Binding an acidic helical surface on a Peptoniphilus PF07374 protein

The site on this target, a PF07374 family protein from Peptoniphilus, posed a problem of mixed chemistry. Its helices displayed leucine, isoleucine and valine side chains among numerous aspartates and glutamates, beside a loop bearing both charges. A partner had to cover the nonpolar patches without stripping water from carboxylates and leaving them unpaired. The starting binder was a helical miniprotein of 69 residues.

Target sequence: MSRLTPKQYLSQIRHLDSEINSNLLLIEDLKSRALKLGGFNTGDKVQNSKSNNFTNWIDKSVDLEKKIDRQIDKLVDLKDKINREINKMSNPLHRLILINHYILDRSLIEISSTYTYDYSYIKHAHGHALQEFKRCNEEIFK

Starting binder sequence: SPNMNFKGMSEPEALIAPFMASKLIKYAARRNPEKAEEVRRKYEEGARNGITPEEVEALEEELFQIILS

Predicted complex (target, then binder):
Amino acid sequence: MSRLTPKQYLSQIRHLDSEINSNLLLIEDLKSRALKLGGFNTGDKVQNSKSNNFTNWIDKSVDLEKKIDRQIDKLVDLKDKINREINKMSNPLHRLILINHYILDRSLIEISSTYTYDYSYIKHAHGHALQEFKRCNEEIFK
Amino acid sequence: SPNMNFKGMSEPEALIAPFMASKLIKYAARRNPEKAEEVRRKYEEGARNGITPEEVEALEEELFQIILS
Repeated sequence: MSRLTPKQYLSQIRHLDSEINSNLLLIEDLKSRALKLGGFNTGDKVQNSKSNNFTNWIDKSVDLEKKIDRQIDKLVDLKDKINREINKMSNPLHRLILINHYILDRSLIEISSTYTYDYSYIKHAHGHALQEFKRCNEEIFK
Repeated sequence: SPNMNFKGMSEPEALIAPFMASKLIKYAARRNPEKAEEVRRKYEEGARNGITPEEVEALEEELFQIILS
């Protein structure tokens, strides 16, 4: 139906970052649960049951670490690809905005403060930057 | 495994942060080995003296700026 907008396309980085952060939190939860089970079972004869449960949580942690490893590789590749697509644009302010906002995850207010621009000006320039990105990368948006 | 001193971080974050740093430093070194080494030394100093989550985030941003430069 509708094609991806430039904003939706560029937001892939943020979504992947969110997935990675969620998986980091899940590892924290898995490790916490394993620690509680280990502590509970330390002083009694249920070593086989404790060992099996601890092993299951460790296996899940290892699988999740492998997934996070692949996601980090994908994140680097995605940022690198999108950076190259941004650099096709001729307007240096448009490139600065898109790199800072989507690749470096800085808010538009943060960008305006960092580079001493009016926030309203940066908001409008962001909209124009998205239009230029689409024009320079039409193959993505067909 | 590499030991980094992570003040104010949860145990899972402390276990994953060296993994993230190692992978990003490898990518950054392809682009600019000298700058990547400067960031690696900051991680090592933080590991010895303690590093906050905010400091880790700043170092990761430095690495991505190198990777994309």

All structures were computer models, and every statement about binding was a prediction drawn from the modeled interface, not a measurement.

At the outset, the binder's first helix laid Ile16 against target Leu24, and Phe19 and Met20 against target Ile72. Its Lys23 formed salt bridges with target Asp69 and Asp73, while Tyr27 hydrogen-bonded to Asp73 and rested on Val76. From the binder's third helix, Glu61 reached target Leu104 and Arg106, Phe64 met target Lys79, and Leu68 lay among target Lys79, Asp80, Asn83 and Ile103. Each design was made from, and compared with, the best sequence up to that point, called the parent sequence. All mutations were in the binder.

1. L15R was predicted to be harmless, ranking about level with the parent sequence. Leu15, in the first helix, had no steady contact with the target, whereas the arginine lay against target Glu28 and formed a salt bridge with it. An exposed ion pair can return little more than the cost of displacing water, which may explain the lack of gain. The mutation was not kept.

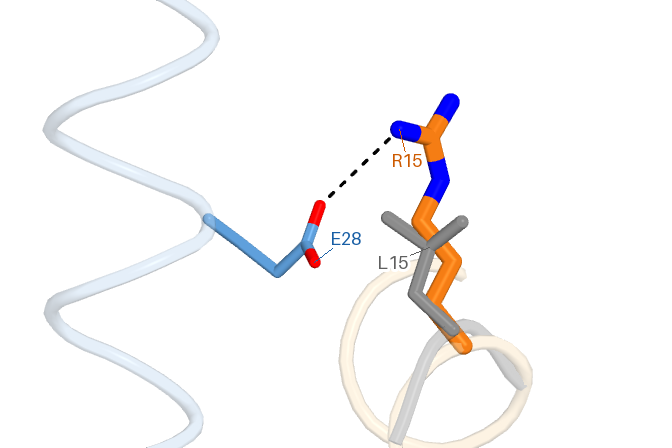
L15R beside target Glu28, with the old binder laid onto the new pose; in the close-ups the old side chain is gray, the new one orange and target residues blue. In every panel, a dashed line is a polar contact in that particular model; the text goes by what most predictions agree on, which may be fewer bonds.

2. E57K was predicted to boost binding greatly. Glu57, in the third helix, had made no lasting contact. The lysine leaned against Asp105 in the target's loop and donated a hydrogen bond to its backbone. The reversal of charge probably both added an anchor and removed a carboxylate from an acidic neighborhood. This design became the parent sequence.

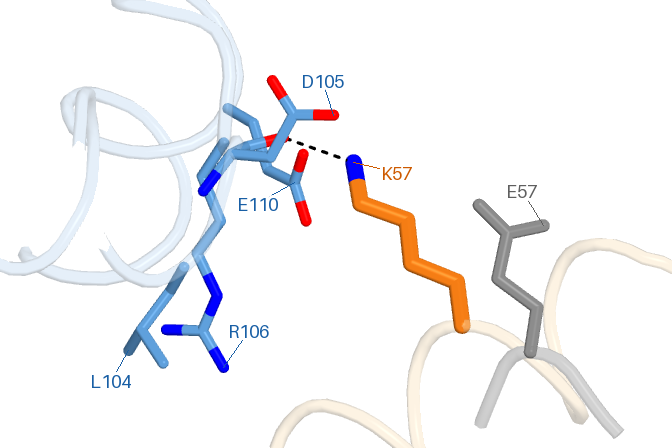
E57K with target Leu104, Asp105, Arg106 and Glu110.

3. K23E ranked lower and was discarded. Lys23 had paired with target Asp69 and Asp73 while its hydrocarbon stem covered Ile72. The glutamate held no steady contact, and the binder adopted a different pose. Repulsion from the aspartates, together with the loss of the salt bridges, was the likely cause.

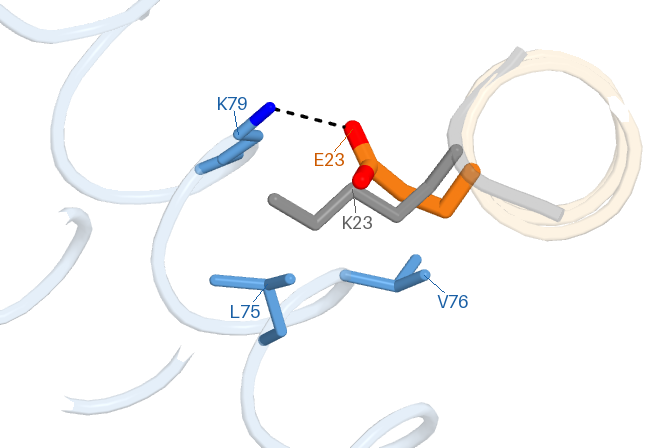
K23E with target Leu75, Val76 and Lys79, the old binder laid onto the new pose.

4. Y27R was predicted to bind far worse. Like the tyrosine, the arginine touched target Val76 from the first helix, but it exchanged the hydrogen bond to Asp73 for a salt bridge with Asp77. In this arrangement the new ion pair apparently could not replace the aromatic ring and its link to Asp73. The parent sequence kept Tyr27.

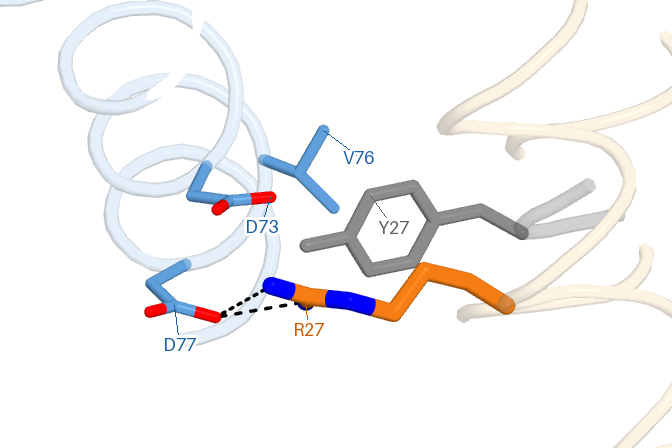
Y27R with target Asp73, Val76 and Asp77.

5. I16P+Y27M scored far below the parent sequence and was dropped. Binder Ile16 had lain against target Asn21 and Leu24; the proline met Glu28 instead, and binder Leu15 lost the contact it had by then made with that glutamate. Met27 still touched target Val76 but offered no hydrogen bond to Asp73. Proline, lacking an amide hydrogen, may also have disturbed the helix, but the loss could not be divided between the mutations.

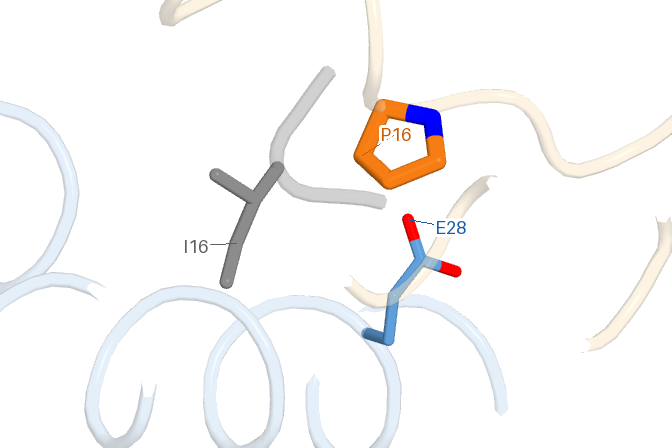
I16P near target Glu28, with the old binder laid onto the new pose.

6. I16R was predicted to bind better. The arginine preserved the isoleucine's contact with target Leu24, hydrogen-bonded to Asn21 and added a salt bridge with Asp17. Its construction seemed to suit this spot, with methylene groups for the leucine and a guanidinium group for the polar residues beyond. The mutation was carried forward.

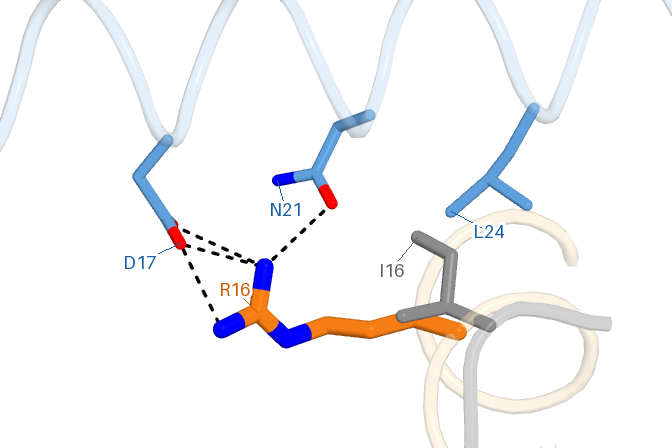
I16R with target Asp17, Asn21 and Leu24.

7. P12L ranked higher and joined E57K and I16R in the parent sequence. Pro12, early in the first helix, had touched only target Leu25. The leucine extended across target Asn21, Leu24 and Leu25, and the burial of more nonpolar surface probably accounted for the gain.

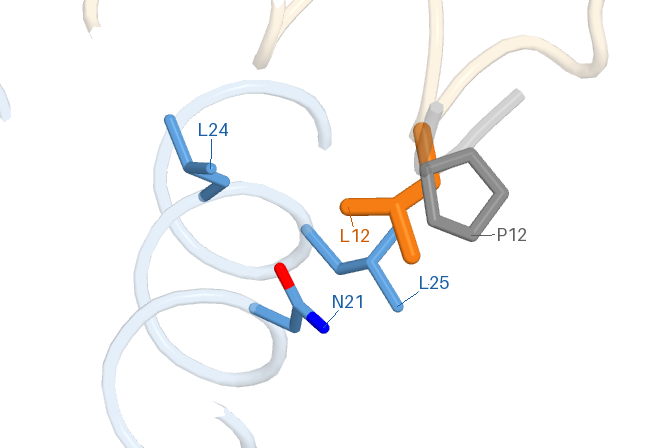
P12L with target Asn21, Leu24 and Leu25.

8. R16I+L68F was predicted to be very harmful and was not retained. The design gave up the links from Arg16 to target Asp17 and Asn21, and placed a bulky ring where Leu68 had fitted against target Lys79, Asp80, Asn83 and Ile103. No reliable binding arrangement emerged, so new contacts could not be assigned. Earlier designs had docked with Ile16, which suggested that the reversion was not the whole explanation.

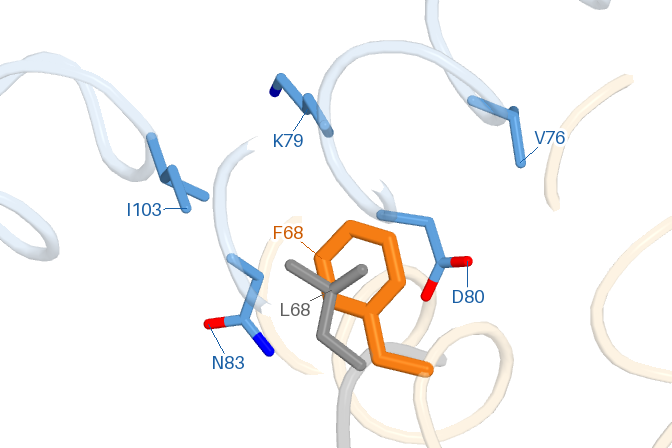
L68F with target Val76, Lys79, Asp80, Asn83 and Ile103.

9. F64R ranked far lower. Phe64, in the third helix, had covered target Val76 and Lys79, and with arginine in its place the model could not position the binder with confidence. The likely reading was that a flat nonpolar ring suited the valine and the lysine's stem, whereas a cation was unwelcome so near the lysine's charge. Phe64 stayed.

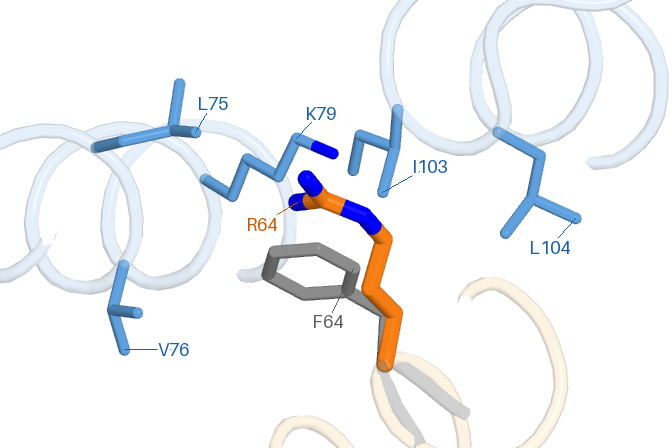
F64R with target Leu75, Val76, Lys79, Ile103 and Leu104, the variant laid onto the earlier design's pose.

10. E11Q left predicted binding essentially unchanged. Glu11, in the first helix, had sat close to the like charge of target Glu28, and the neutral glutamine only grazed Leu25 and Glu28. Meanwhile, binder Phe19 lost contact with target Glu65, and binder Glu61 with target Leu104. Any relief of repulsion was perhaps small or offset by these losses, and the mutation was not adopted.

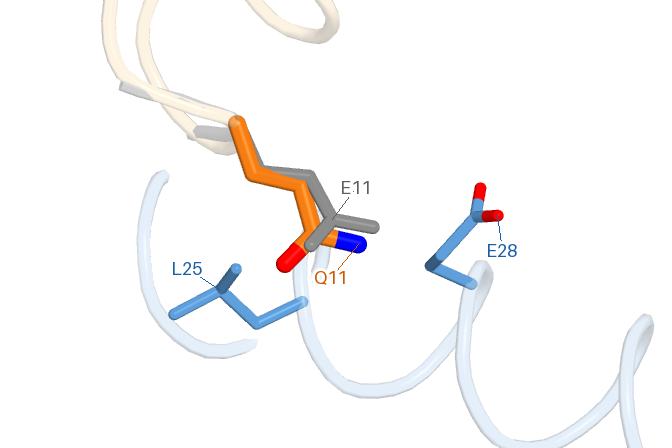
E11Q with target Leu25 and Glu28.

11. L24F+L68F was predicted to diminish binding. Binder Leu24, in the first helix, had only brushed target Val76, and Phe24 made fuller contact with it. Phe68 kept target Lys79 and Asp80 but lost Asn83 and Ile103. Elsewhere, binder Met20 gained target Ile20, while Phe19 parted from target Glu65 and Phe64 from target Val76. The larger rings appeared to rearrange the packing without improving it, though neither could be blamed alone. Both were discarded.

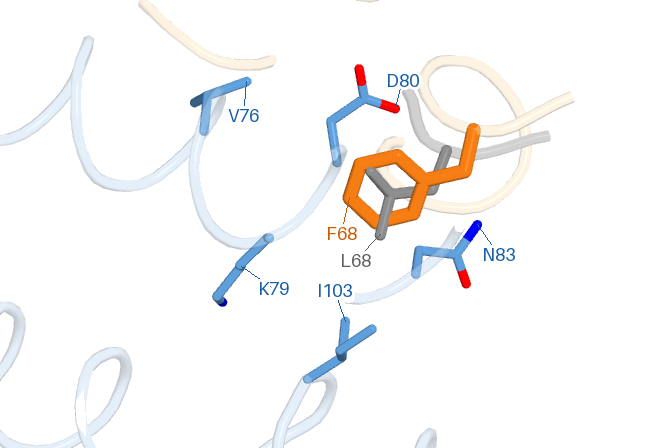
L68F with target Val76, Lys79, Asp80, Asn83 and Ile103.

12. L68N scored below the parent sequence and was set aside. Of the leucine's partners on the target, the asparagine retained only Asp80, losing Lys79, Ile103 and Asn83, including a backbone hydrogen bond to the last. Binder Phe64 picked up target Leu75, while Phe19 lost target Glu65. In this pose the amide seemed to surrender nonpolar contact without finding a hydrogen bond in return.

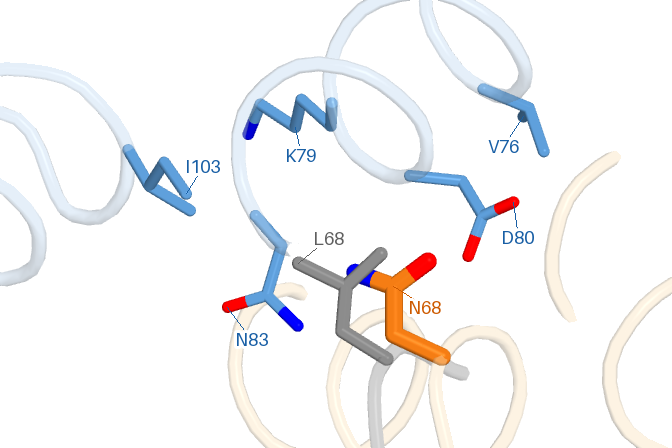
L68N with target Val76, Lys79, Asp80, Asn83 and Ile103.

13. K23H+L68Y was predicted to bind much worse, and the parent sequence stood. His23 still touched target Asp69 and Ile72, but the salt bridges to Asp69 and Asp73 were gone, as expected for a shorter, mostly neutral side chain. Tyr68 met the same target residues as the leucine but lacked the backbone hydrogen bond to Asn83. The missing charge agreed with the result of K23E, although the tyrosine may have shared responsibility.

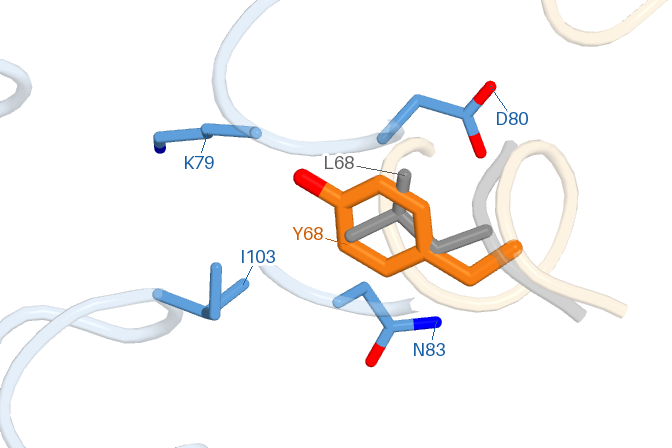
L68Y with target Lys79, Asp80, Asn83 and Ile103.

14. I67L ranked lower and was not kept. Ile67, in the third helix, had made only glancing contact with target Val76, and the leucine was similarly marginal against Val76 and Asp80. The neighboring binder Leu68 lost contact with target Lys79. The altered branching may have nudged the helix, but the contacts explained the result only weakly.

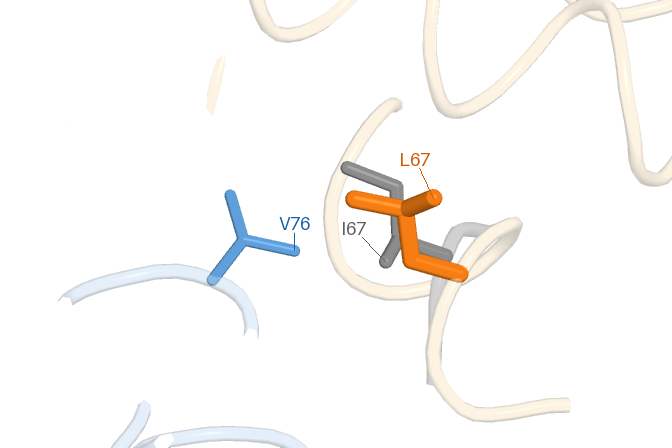
I67L beside target Val76.

15. L68Q was predicted to be harmful. The glutamine touched only target Asn83, giving up the backbone hydrogen bond and the contacts with Lys79, Asp80 and Ile103. Binder Tyr27 settled more closely against target Asp73, evidently without compensating. As in design 12, an amide appeared to lose packing and gain no polar bond. Leu68 remained in the parent sequence.

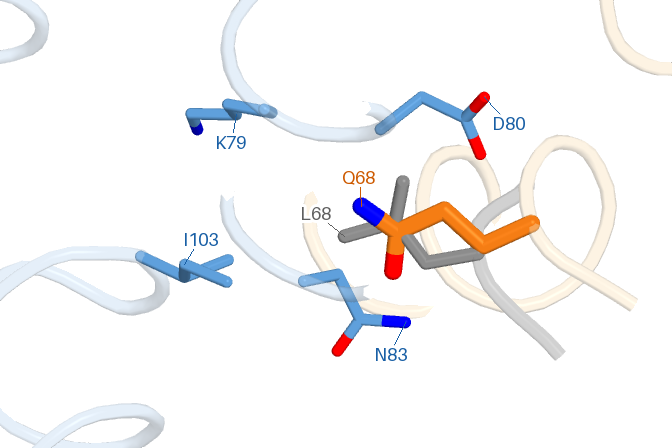
L68Q with target Lys79, Asp80, Asn83 and Ile103.

16. E61K scored about the same as the parent sequence and was not adopted. Glu61 had touched target Leu104 and formed a salt bridge with Arg106; the lysine lost both and placed its positive charge near the arginine. The contacts did not explain this tolerance, though they implied that the original ion pair contributed little.

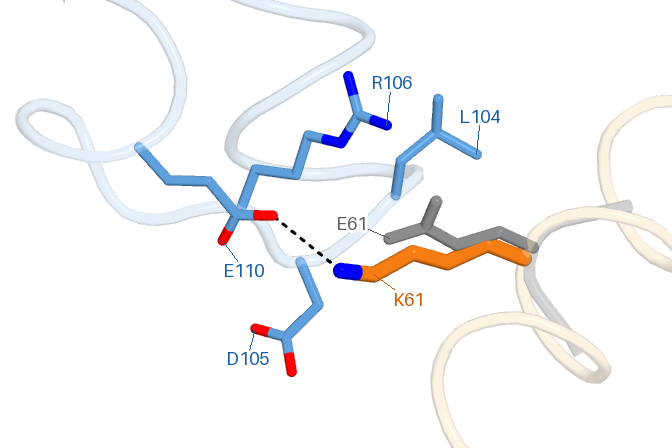
E61K with target Leu104, Asp105, Arg106 and Glu110.

17. Y27R+L68N was predicted to bind better and became the parent sequence. In place of the tyrosine's contacts with target Asp73 and Val76, Arg27 formed salt bridges with Asp69 and Asp73, hydrogen-bonded to the Asp69 backbone and lay across Ile72. Asn68 left the leucine's position near target Asn83 and Ile103, touched Val76 and Asp80, and hydrogen-bonded to the Val76 backbone. Binder Lys23 traded target Asp73 for Glu65, binder Glu61 switched from target Arg106 to Lys79, and binder Leu12 lost target Leu24. Each mutation had ranked lower alone, although Y27R had been tested before I16R and P12L were present. The interface seemed to have shifted so that both polar side chains found partners, and neither could claim the gain separately.

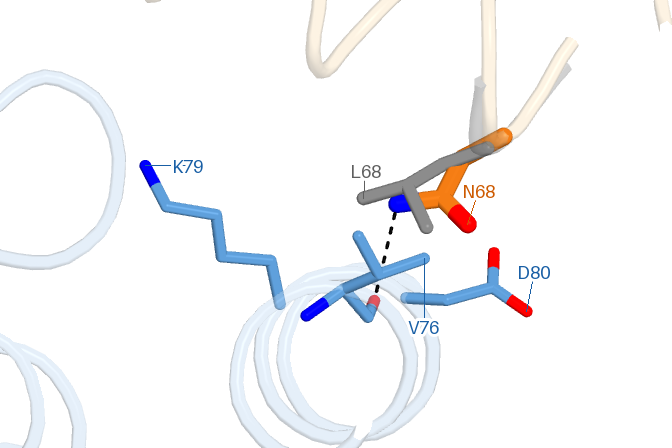
L68N with target Val76, Lys79 and Asp80, the old binder laid onto the new pose.

18. M20I was predicted to diminish binding. Met20, in the first helix, had rested on target Ile72, whereas the isoleucine barely reached that residue or target Ile20. The shorter, branched side chain probably could not span the gap as flexible methionine did. Met20 was retained.

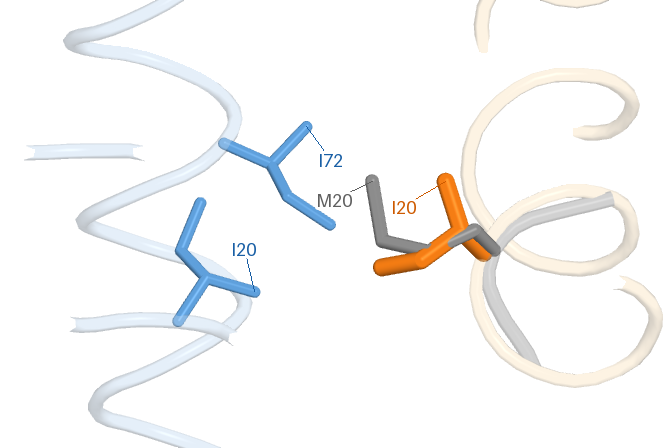
M20I with target Ile20 and Ile72.

Design 17 was the best overall. It carried P12L+I16R+Y27R+E57K+L68N, ranked far above the starting binder and had a confidently modeled interface.

Final binder sequence: SPNMNFKGMSELEALRAPFMASKLIKRAARRNPEKAEEVRRKYEEGARNGITPEEVKALEEELFQIINS

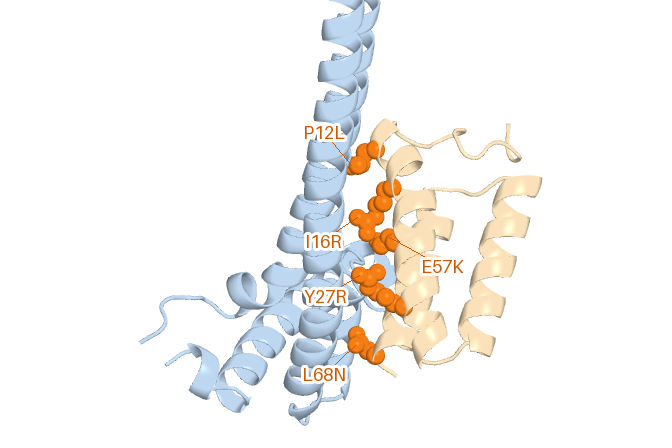
The final complex, with the target pale blue, the binder pale orange and the side chains that differ from the start shown as orange spheres.

The predictions favored long, positively charged side chains that met the target's acidic residues while also lying against its surface. Binder Arg16 served target Asp17, Asn21 and Leu24; Lys23 and Arg27 covered Ile72 and between them paired with Glu65, Asp69 and Asp73; and Lys57 held the loop at Asp105. Nonpolar side chains of suitable reach filled out the interface: Leu12 against target Leu25, Phe19 against Leu24 and Ile68, Met20 against Ile72, and Phe64 and Ile67 around Val76. Positions 27 and 68 were best treated together, with arginine and asparagine preferred as a pair, and tyrosine and leucine otherwise.

The predictions argued against losing the positive charge at binder position 23, placing arginine at 64, or substituting isoleucine at 20 or leucine at 67. Designs with proline at 16 or an aromatic ring at 68 also ranked lower, though always alongside another mutation. Charge changes at 11, 15 and 61 made little predicted difference, so a salt bridge alone was not enough reason to choose a residue.